# A minibinder at the helix and sheet of a Roadblock domain

The target is a Roadblock/LAMTOR2 domain-containing protein from Drosophila: MAESRRVSQKSRSSTPSAQHQAYDGDAFVQHFEKRGAREIIIMDPVGKPIRSTVSQRRTYNYASLLKPLATMARNVVRDLDPANDVTFMRLRSETHEVHVSLNTEFIVVVIQKLKRKAK

The starting design is a helical minibinder of 90 residues: SEKEIVEKMTEEEKEDIRVTYRVIKKNGGKLSEEMREGLAQFKAIAGSSENEEVRNGLMELAEELSNVGPDGKVPEEAFDRLKRYYELVN

The predicted pose of the binder on its target:
């Protein structure tokens, strides 16, 4: 009969769903996760990892170290001006930069190895 | 100016603009939770831009787009700015 002609969605993830809005959001997040050689960790506001492009061990290590640092940075900014808050931190070491962007929903960490070329 | 900023963007940064515009427009100017995650990533990645003007411009744009109201719609001014960037990168 007609039932066998409906093998339309062979690909693993291209099927439209009732949550088209959520599907488009996943593609958006995946775009940024694939971007360049950047390593990205997304955490919730209490420092629990939500998404990561790096190994679970590295994710935990960064999260456990950066959460207390972010808390200290928040305290400094708020003690200096209680109406203020930290929104972005950049830690530059000899080999890497670690960028921490904060808002009420997310703490986002980007880890970038520094270039060693002249300039 | 936005034209000067676009001239200094990398191809990857231009593609970030294209994807952002297409996804938000396709979603009727509204942000799902996953799209808000993506904009937070966009802002953090923009912070890594080597050019200061591009860095500041893209971070400001991502932050403005994330400032949705209760209905989940991006502010009209932020979307208009995104559209201008989109037109300039194409």
């Amino acid at each position: 009969m007609a039932e066998s002609r409906r093998v339309s969605q062979k690909s693993r993830s291209s099927t439209p769903s009732a949550q088209h809005q959520a599907y488009d959001g996943d593609a958006f997040v995946q775009h940024f996760e694939k971007r360049g050689a950047r390593e990205i960790i997304i955490m919730d506001p209490v420092g629990k990892p939500i998404r990561s492009t790096v190994s679970q061990r590295r994710t935990y290590n960064y999260a456990s170290l950066l959460k207390p640092l972010a808390t200290m940075a928040r305290n400094v900014v708020r003690d200096l001006d209680p109406a203020n808050d930290v929104t972005f931190m950049r830690l530059r070491s000899e080999t890497h930069e670690v960028h921490v962007s904060l808002n009420t929903e997310f703490i986002v960490v980007v880890i970038q190895k520094l270039k060693r070329k002249a300039k | 100016s936005e034209k000067e900023i676009v001239e200094k963007m990398t191809e990857e940064e231009k593609e970030d603009i294209r994807v952002t515009y297409r996804v938000i427009k396709k979603n009727g100017g509204k942000l799902s939770e996953e799209m808000r995650e993506g904009l937070a990533q966009f802002k953090a990645i923009a912070g890594s831009s080597e050019n200061e003007e591009v860095r500041n411009g893209l971070m400001e744009l991502a932050e403005e787009l994330s400032n949705v109201g209760p209905d989940g719609k991006v502010p009209e001014e932020a979307f208009d700015r995104l559209k201008r960037y989109y037109e300039l990168v194409n």

The site joins a target helix, which exposes Phe28 and Phe32, to strands carrying Ile40, Ile42 and Val108. Charged target residues, including Asp24, Arg35 and Arg51, border this nonpolar surface. Binder helix 2 runs along the target helix, while helix 3 reaches both the helix and the strands.

All structures and outcomes here are computed, and no binding has been measured. Each variant carries substitutions in the binder and is compared with the baseline, the best design up to that point.

## Along the target helix

If L39A is applied to the starting design, binding is predicted to stay about level. Binder Leu39 rests against target Phe28, which alanine only grazes. That contact appears dispensable, but removing it brings no clear gain, so leucine stays.

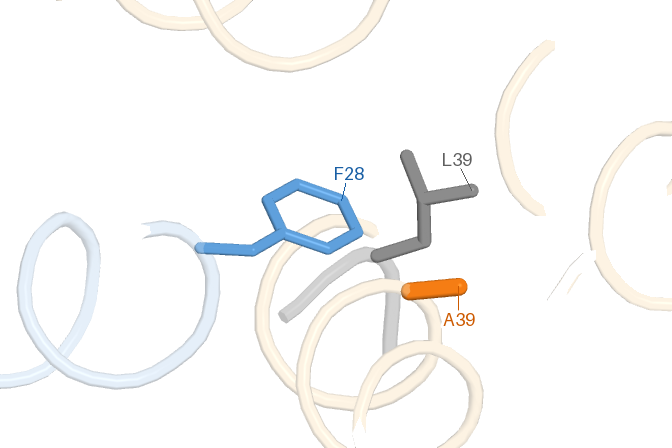
L39A beside target Phe28, with the old side chain in gray, the new one in orange and the target in blue. Throughout, dashed lines are the polar contacts of just the one model drawn; only those that persist from model to model count as bonds in the text.

With G38I and I45L, the complex is expected to form far less readily. In the baseline, binder Gly38 lies just off target Phe28, Val29 and Phe32, and binder Ile45 meets target Phe32, Arg35, Arg38 and Ile40. The variant cannot be placed reliably. Isoleucine may overfill the space at 38, although either substitution could be responsible.

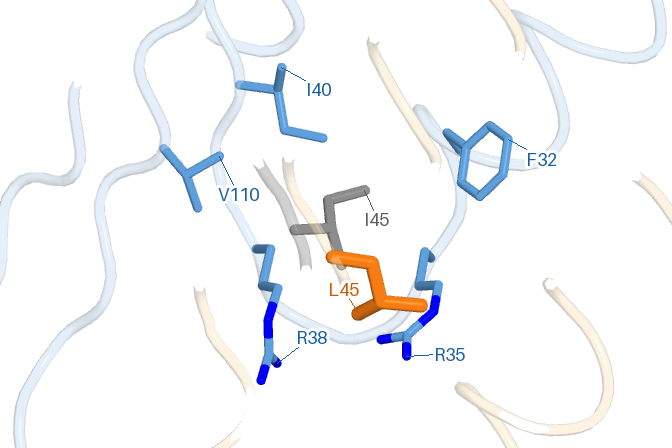
I45L laid onto the baseline pose, among target Phe32, Arg35, Arg38 and Ile40.

The predicted effect of E12Y with N27H is a large drop in target engagement. Binder Glu12 forms a salt bridge with target Arg35, whereas binder Asn27 has no persistent contact in this baseline. No dependable bound arrangement emerges, so the missing negative charge is only a plausible cause.

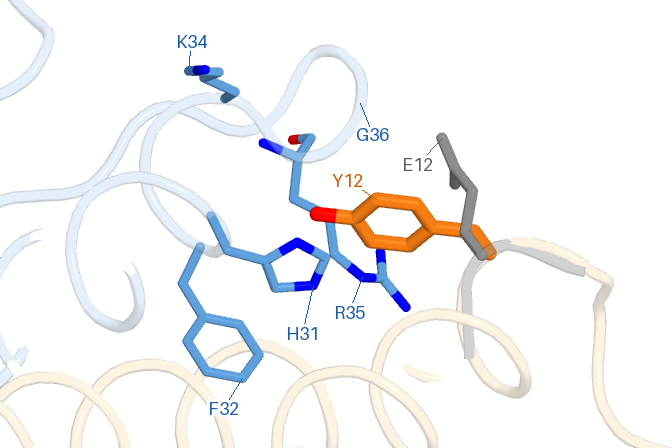
E12Y superimposed on the baseline pose, near target His31, Phe32 and Arg35.

The M35I variant's modelled affinity rises above the baseline. Both methionine and isoleucine lie against target Phe28, so the contacts do not explain the gain. Isoleucine has fewer rotatable bonds and may give up less freedom on binding. M35I is carried forward.

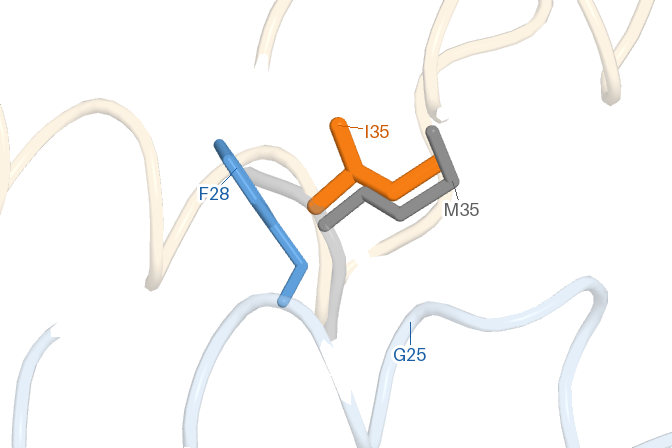
M35I next to target Gly25 and Phe28.

The variant with E12S and D16Y is predicted to lose much of its affinity. Binder Glu12 and Asp16 both pair with target Arg35, and Asp16 also hydrogen-bonds to target His31 and touches Phe32. The substitutions remove both carboxylates and add a bulky ring, which may be why the variant finds no convincing position.

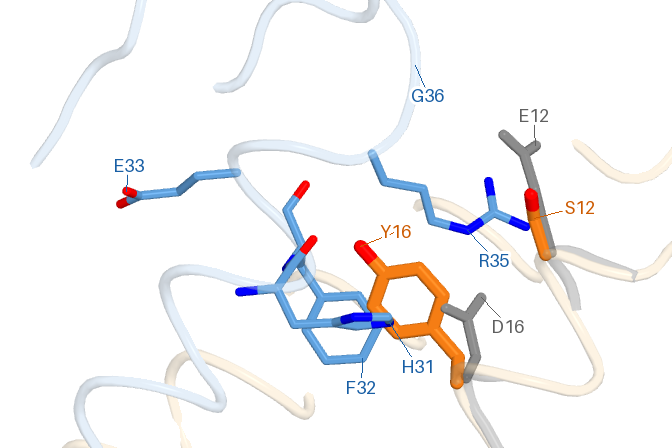
D16Y and E12S laid onto the baseline pose, facing target His31, Phe32 and Arg35.

## Helix 3 and its neighbours

The computed outcome of E33I with G38V is a large loss of engagement, with the bound geometry left uncertain. Binder Glu33 only brushes target Phe106, so suspicion again falls on binder Gly38. Glycine lets helices approach closely, and even valine could hold them apart.

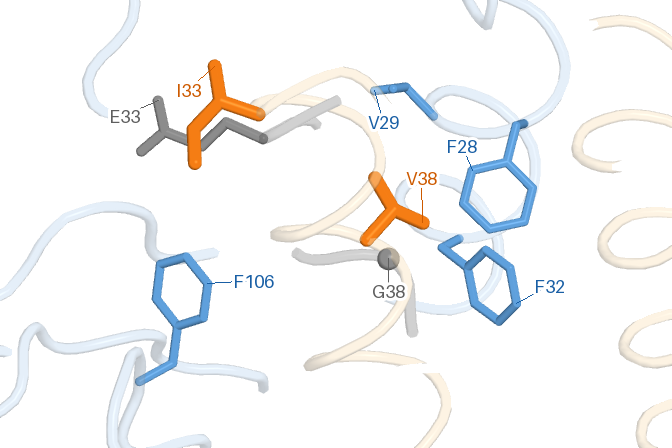
G38V and E33I with target Phe28, Val29, Phe32 and Phe106.

If E13D and G47Q are applied, predicted binding stays roughly flat. The original residues scarcely reach the target, while binder Asp13 makes a salt bridge with target Arg35 and binder Gln47 leans on target Phe88. Added contacts need not bring a net benefit, and neither substitution is kept.

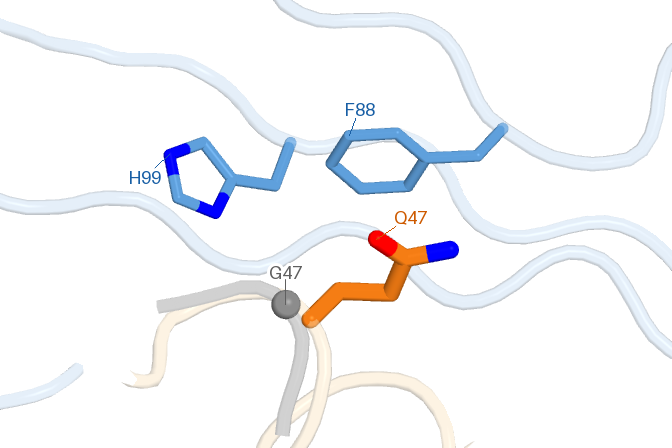
G47Q near target Phe88 and His99.

With L39I and Q41E, the complex is predicted to form far less readily, and its arrangement is unresolved. Binder Leu39 touches target Phe28, and binder Gln41 sits against target Phe32 and Ile42. Burying a charge among those nonpolar groups is probably costly. Position 39 tolerates alanine, but that does not clear the branched isoleucine.

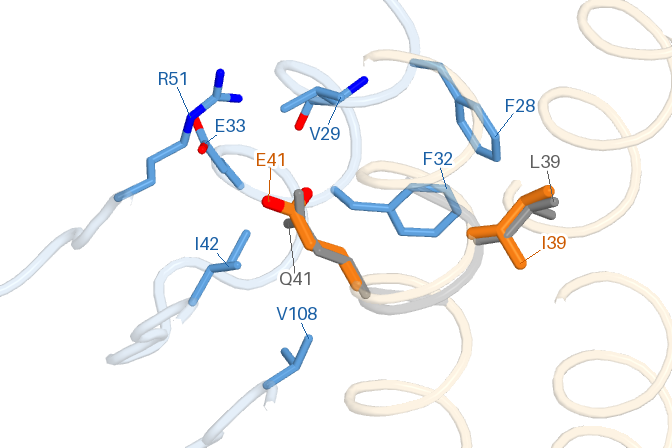
Q41E and L39I among target Phe28, Val29, Phe32 and Ile42.

The modelled effect of F42V with S48N is sharply reduced engagement. In the baseline, binder Phe42 meets the ring of target Phe32, and binder Ser48 hydrogen-bonds to target His99 and Gln112. Valine could leave a cavity and asparagine could disturb those bonds, but there is no trustworthy complex in which to check either idea.

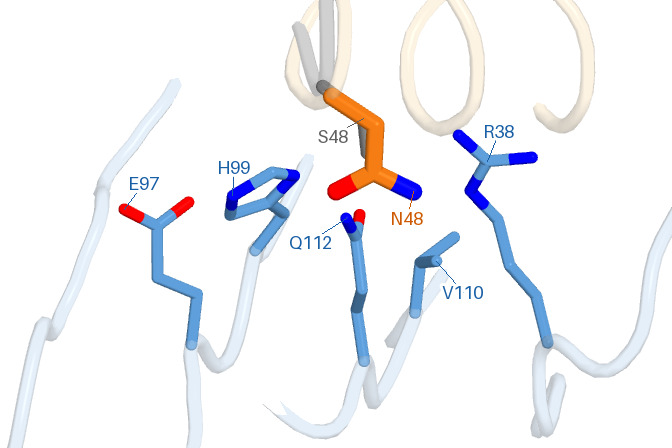
S48N placed on the baseline pose, near target Arg38, His99, Val110 and Gln112.

For E12Y with A40Y, expected affinity sinks far below the baseline, and no clear binding mode emerges. Tyrosine at binder position 12 again removes a charged partner of target Arg35. Binder Ala40 fits against target Phe106, where a large ring may lack room.

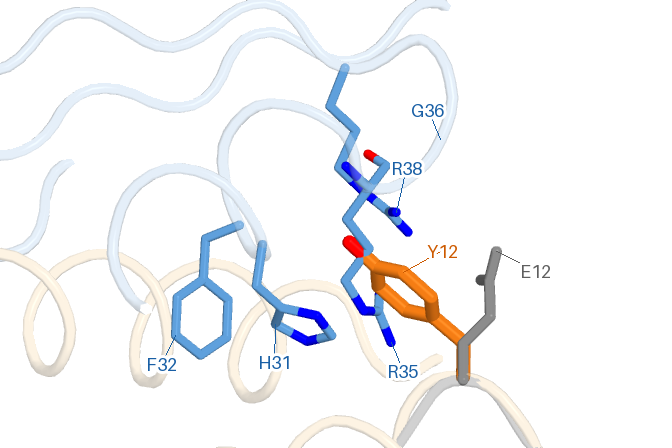
E12Y laid onto the baseline pose, beside target His31, Phe32, Arg35 and Arg38.

## Around the start of the target helix

The variant with K26G and E34H is expected to lose affinity. Binder Lys26 forms a salt bridge with target Asp24, whereas glycine only skims target Tyr23. Binder His34 retains contact with target Gly25 and hydrogen-bonds to Asp26 without glutamate's charge repulsion, and binder Ala40 gains contact with target Val108. The lost salt bridge, or glycine's tendency to loosen a helix, may outweigh these apparent benefits.

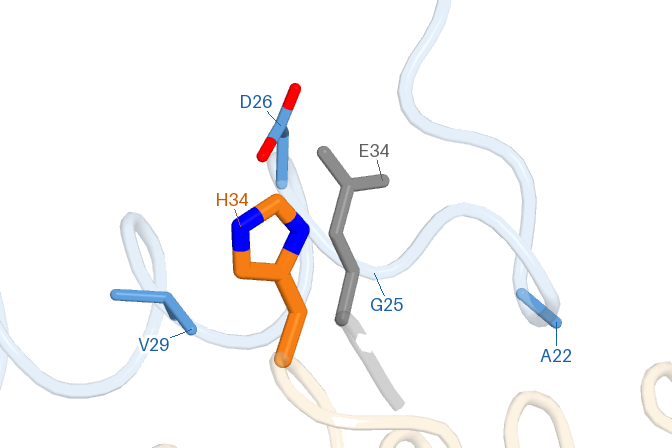
E34H beside target Ala22, Gly25, Asp26 and Val29.

The predicted outcome of N27L with Q41N is a large loss. In the current baseline, binder Asn27 touches target Tyr23 and hydrogen-bonds to its backbone, a bond that leucine's side chain cannot make. Shortening binder Gln41 may also withdraw it from target Phe32 and Ile42. The variant's placement is too uncertain to distinguish these causes.

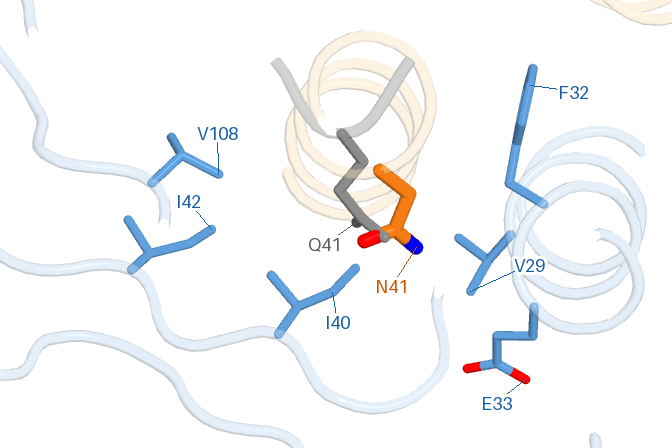
Q41N among target Val29, Phe32, Ile40 and Ile42.

If E34Q and G38Q are applied, computed binding falls steeply, and no reliable complex results. Binder Glu34 touches target Gly25 and bonds to the backbone of Asp26, and glutamine could in principle do the same. Crowding at binder position 38 is the likelier cause, consistent with the isoleucine and valine variants.

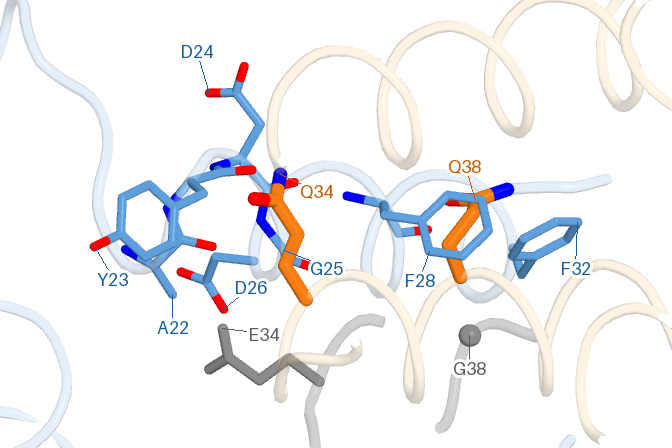
E34Q and G38Q superimposed on the baseline pose, near target Gly25, Asp26, Phe28 and Phe32.

## The Phe28 face and the target sheet

With V23F and E37M, the complex is predicted to form far more readily. Binder Phe23 keeps valine's contacts with target Asp24 and Phe28 and extends to Ala27. Binder Met37 gives up glutamate's salt bridge to target Arg51 but still lies on Val29, Ile42 and Phe106, and binder Gln41 now reaches target Val29.

A wider ring plausibly covers more of the target helix, while methionine avoids stripping water from a carboxylate in a greasy patch. Their separate contributions are unknown, and both enter the baseline.

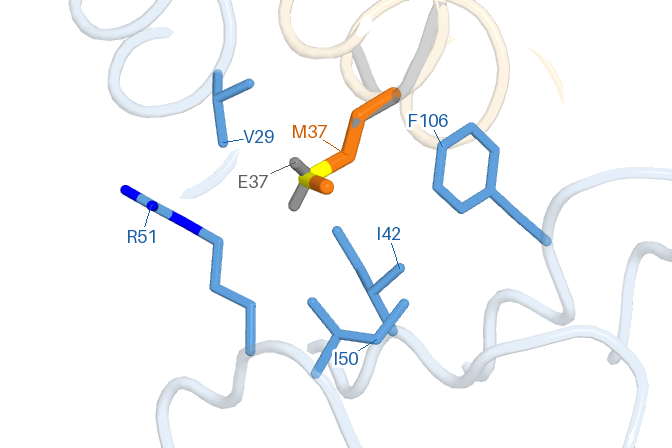
E37M with target Val29, Ile42, Ile50, Arg51 and Phe106.

The expected effect of M37F with M59W is much weaker engagement. Binder Phe37 keeps methionine's partners and adds target Arg51, while binder Trp59 touches target Phe88 as methionine does. Binder Gln41 loses its contact with target Val29. Rigid rings may fit less well than flexible chains, but the contacts hardly account for so large a loss.

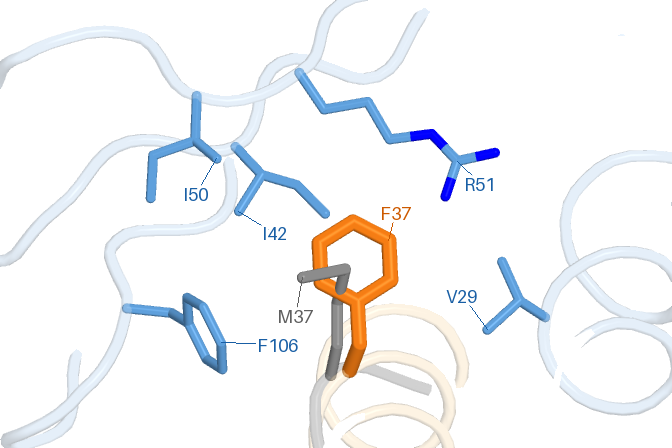
M37F with target Val29, Ile42, Ile50, Arg51 and Phe106.

For V19N with I45M, predicted affinity sinks below the baseline. Binder Val19 touches target Phe28 and His31, whereas asparagine keeps only His31, adding a hydrogen bond to it. Binder Met45 retains target Phe32 and Ile40 and also reaches Arg35 and Arg38. Asparagine's poor helix propensity or methionine's extra flexibility could offset those additions.

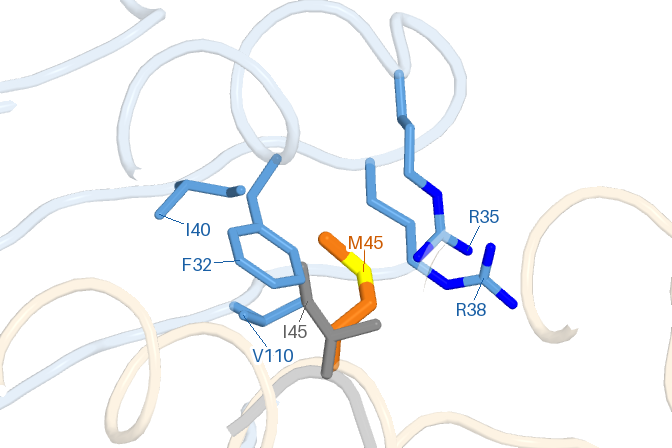
I45M among target Phe32, Arg35, Arg38 and Ile40.

The variant with V19A and S48M is predicted to gain affinity. Binder Ala19 also gives up target Phe28 and keeps His31, but alanine suits a helix. In this baseline, binder Ser48 hydrogen-bonds to target Arg38 and touches His99; methionine instead lies across target Arg38, His99, Val110 and Gln112. Broader packing may explain the gain, though neither substitution is tested alone. Both are carried forward.

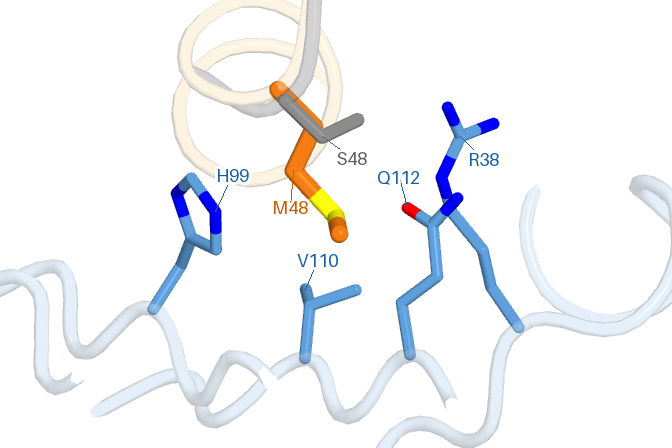
S48M beside target Arg38, His99, Val110 and Gln112.

The computed outcome of T20I with F23L is a large loss of engagement. Binder Ile20 keeps threonine's contact with target Phe28 and adds Phe32, but binder Leu23 retains only target Phe28, losing Asp24 and Ala27. Binder Ile35 and Leu39 also lose their packing against target Phe28, which suggests that the whole cluster around that ring is disturbed.

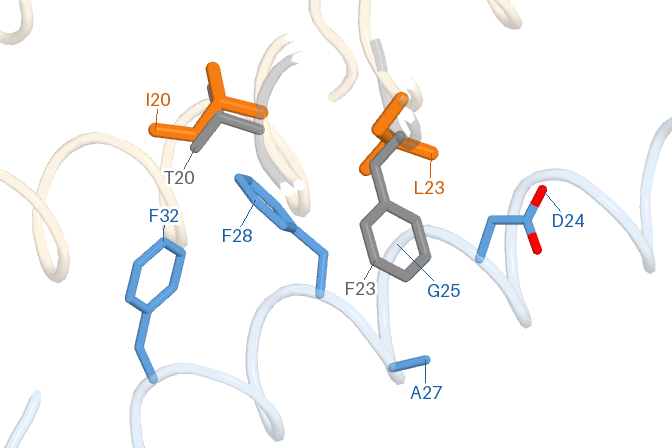
F23L and T20I along target Asp24, Ala27, Phe28 and Phe32.

## The whole interface

The best design carries V19A, V23F, M35I, E37M and S48M. It is predicted to bind far better than the starting design, and its interface is modelled with confidence.

Its sequence is: SEKEIVEKMTEEEKEDIRATYRFIKKNGGKLSEEIRMGLAQFKAIAGMSENEEVRNGLMELAEELSNVGPDGKVPEEAFDRLKRYYELVN

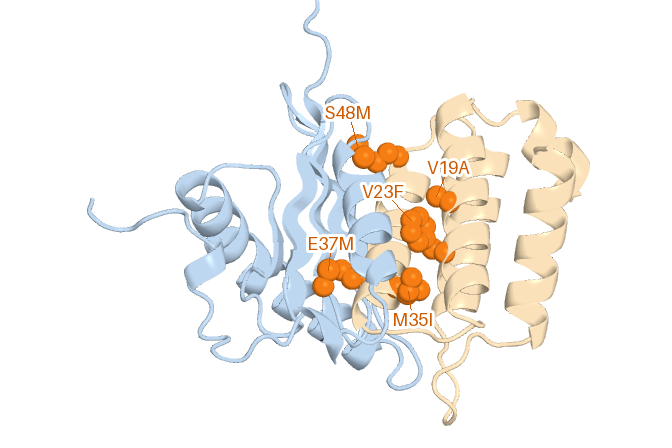
The final complex, with the target in pale blue, the binder in pale orange and the side chains that differ from the start as orange spheres.

The predictions favor a binder that encloses the target helix's exposed rings. Binder Thr20, Phe23, Ile35 and Leu39 surround target Phe28, with an aromatic ring favored at 23 and isoleucine over methionine at 35. Binder Gln41, Phe42 and Ile45 cover target Phe32. Toward the sheet, the favored design has flexible, nonpolar methionines at binder positions 37 and 48 and small alanines at 40 and 44. At the rim, alanine suffices at binder position 19, and acidic side chains at 12 and 16 pair with target Arg35.

The predictions argue against enlarging binder Gly38, charging or shortening Gln41, removing the acids at 12 and 16, shrinking Phe23 or Phe42, and placing large rings at 37, 40 or 59. Each of these cautions rests on paired substitutions, and the most consistent evidence is for keeping glycine at 38, glutamate at 12 and glutamine at 41.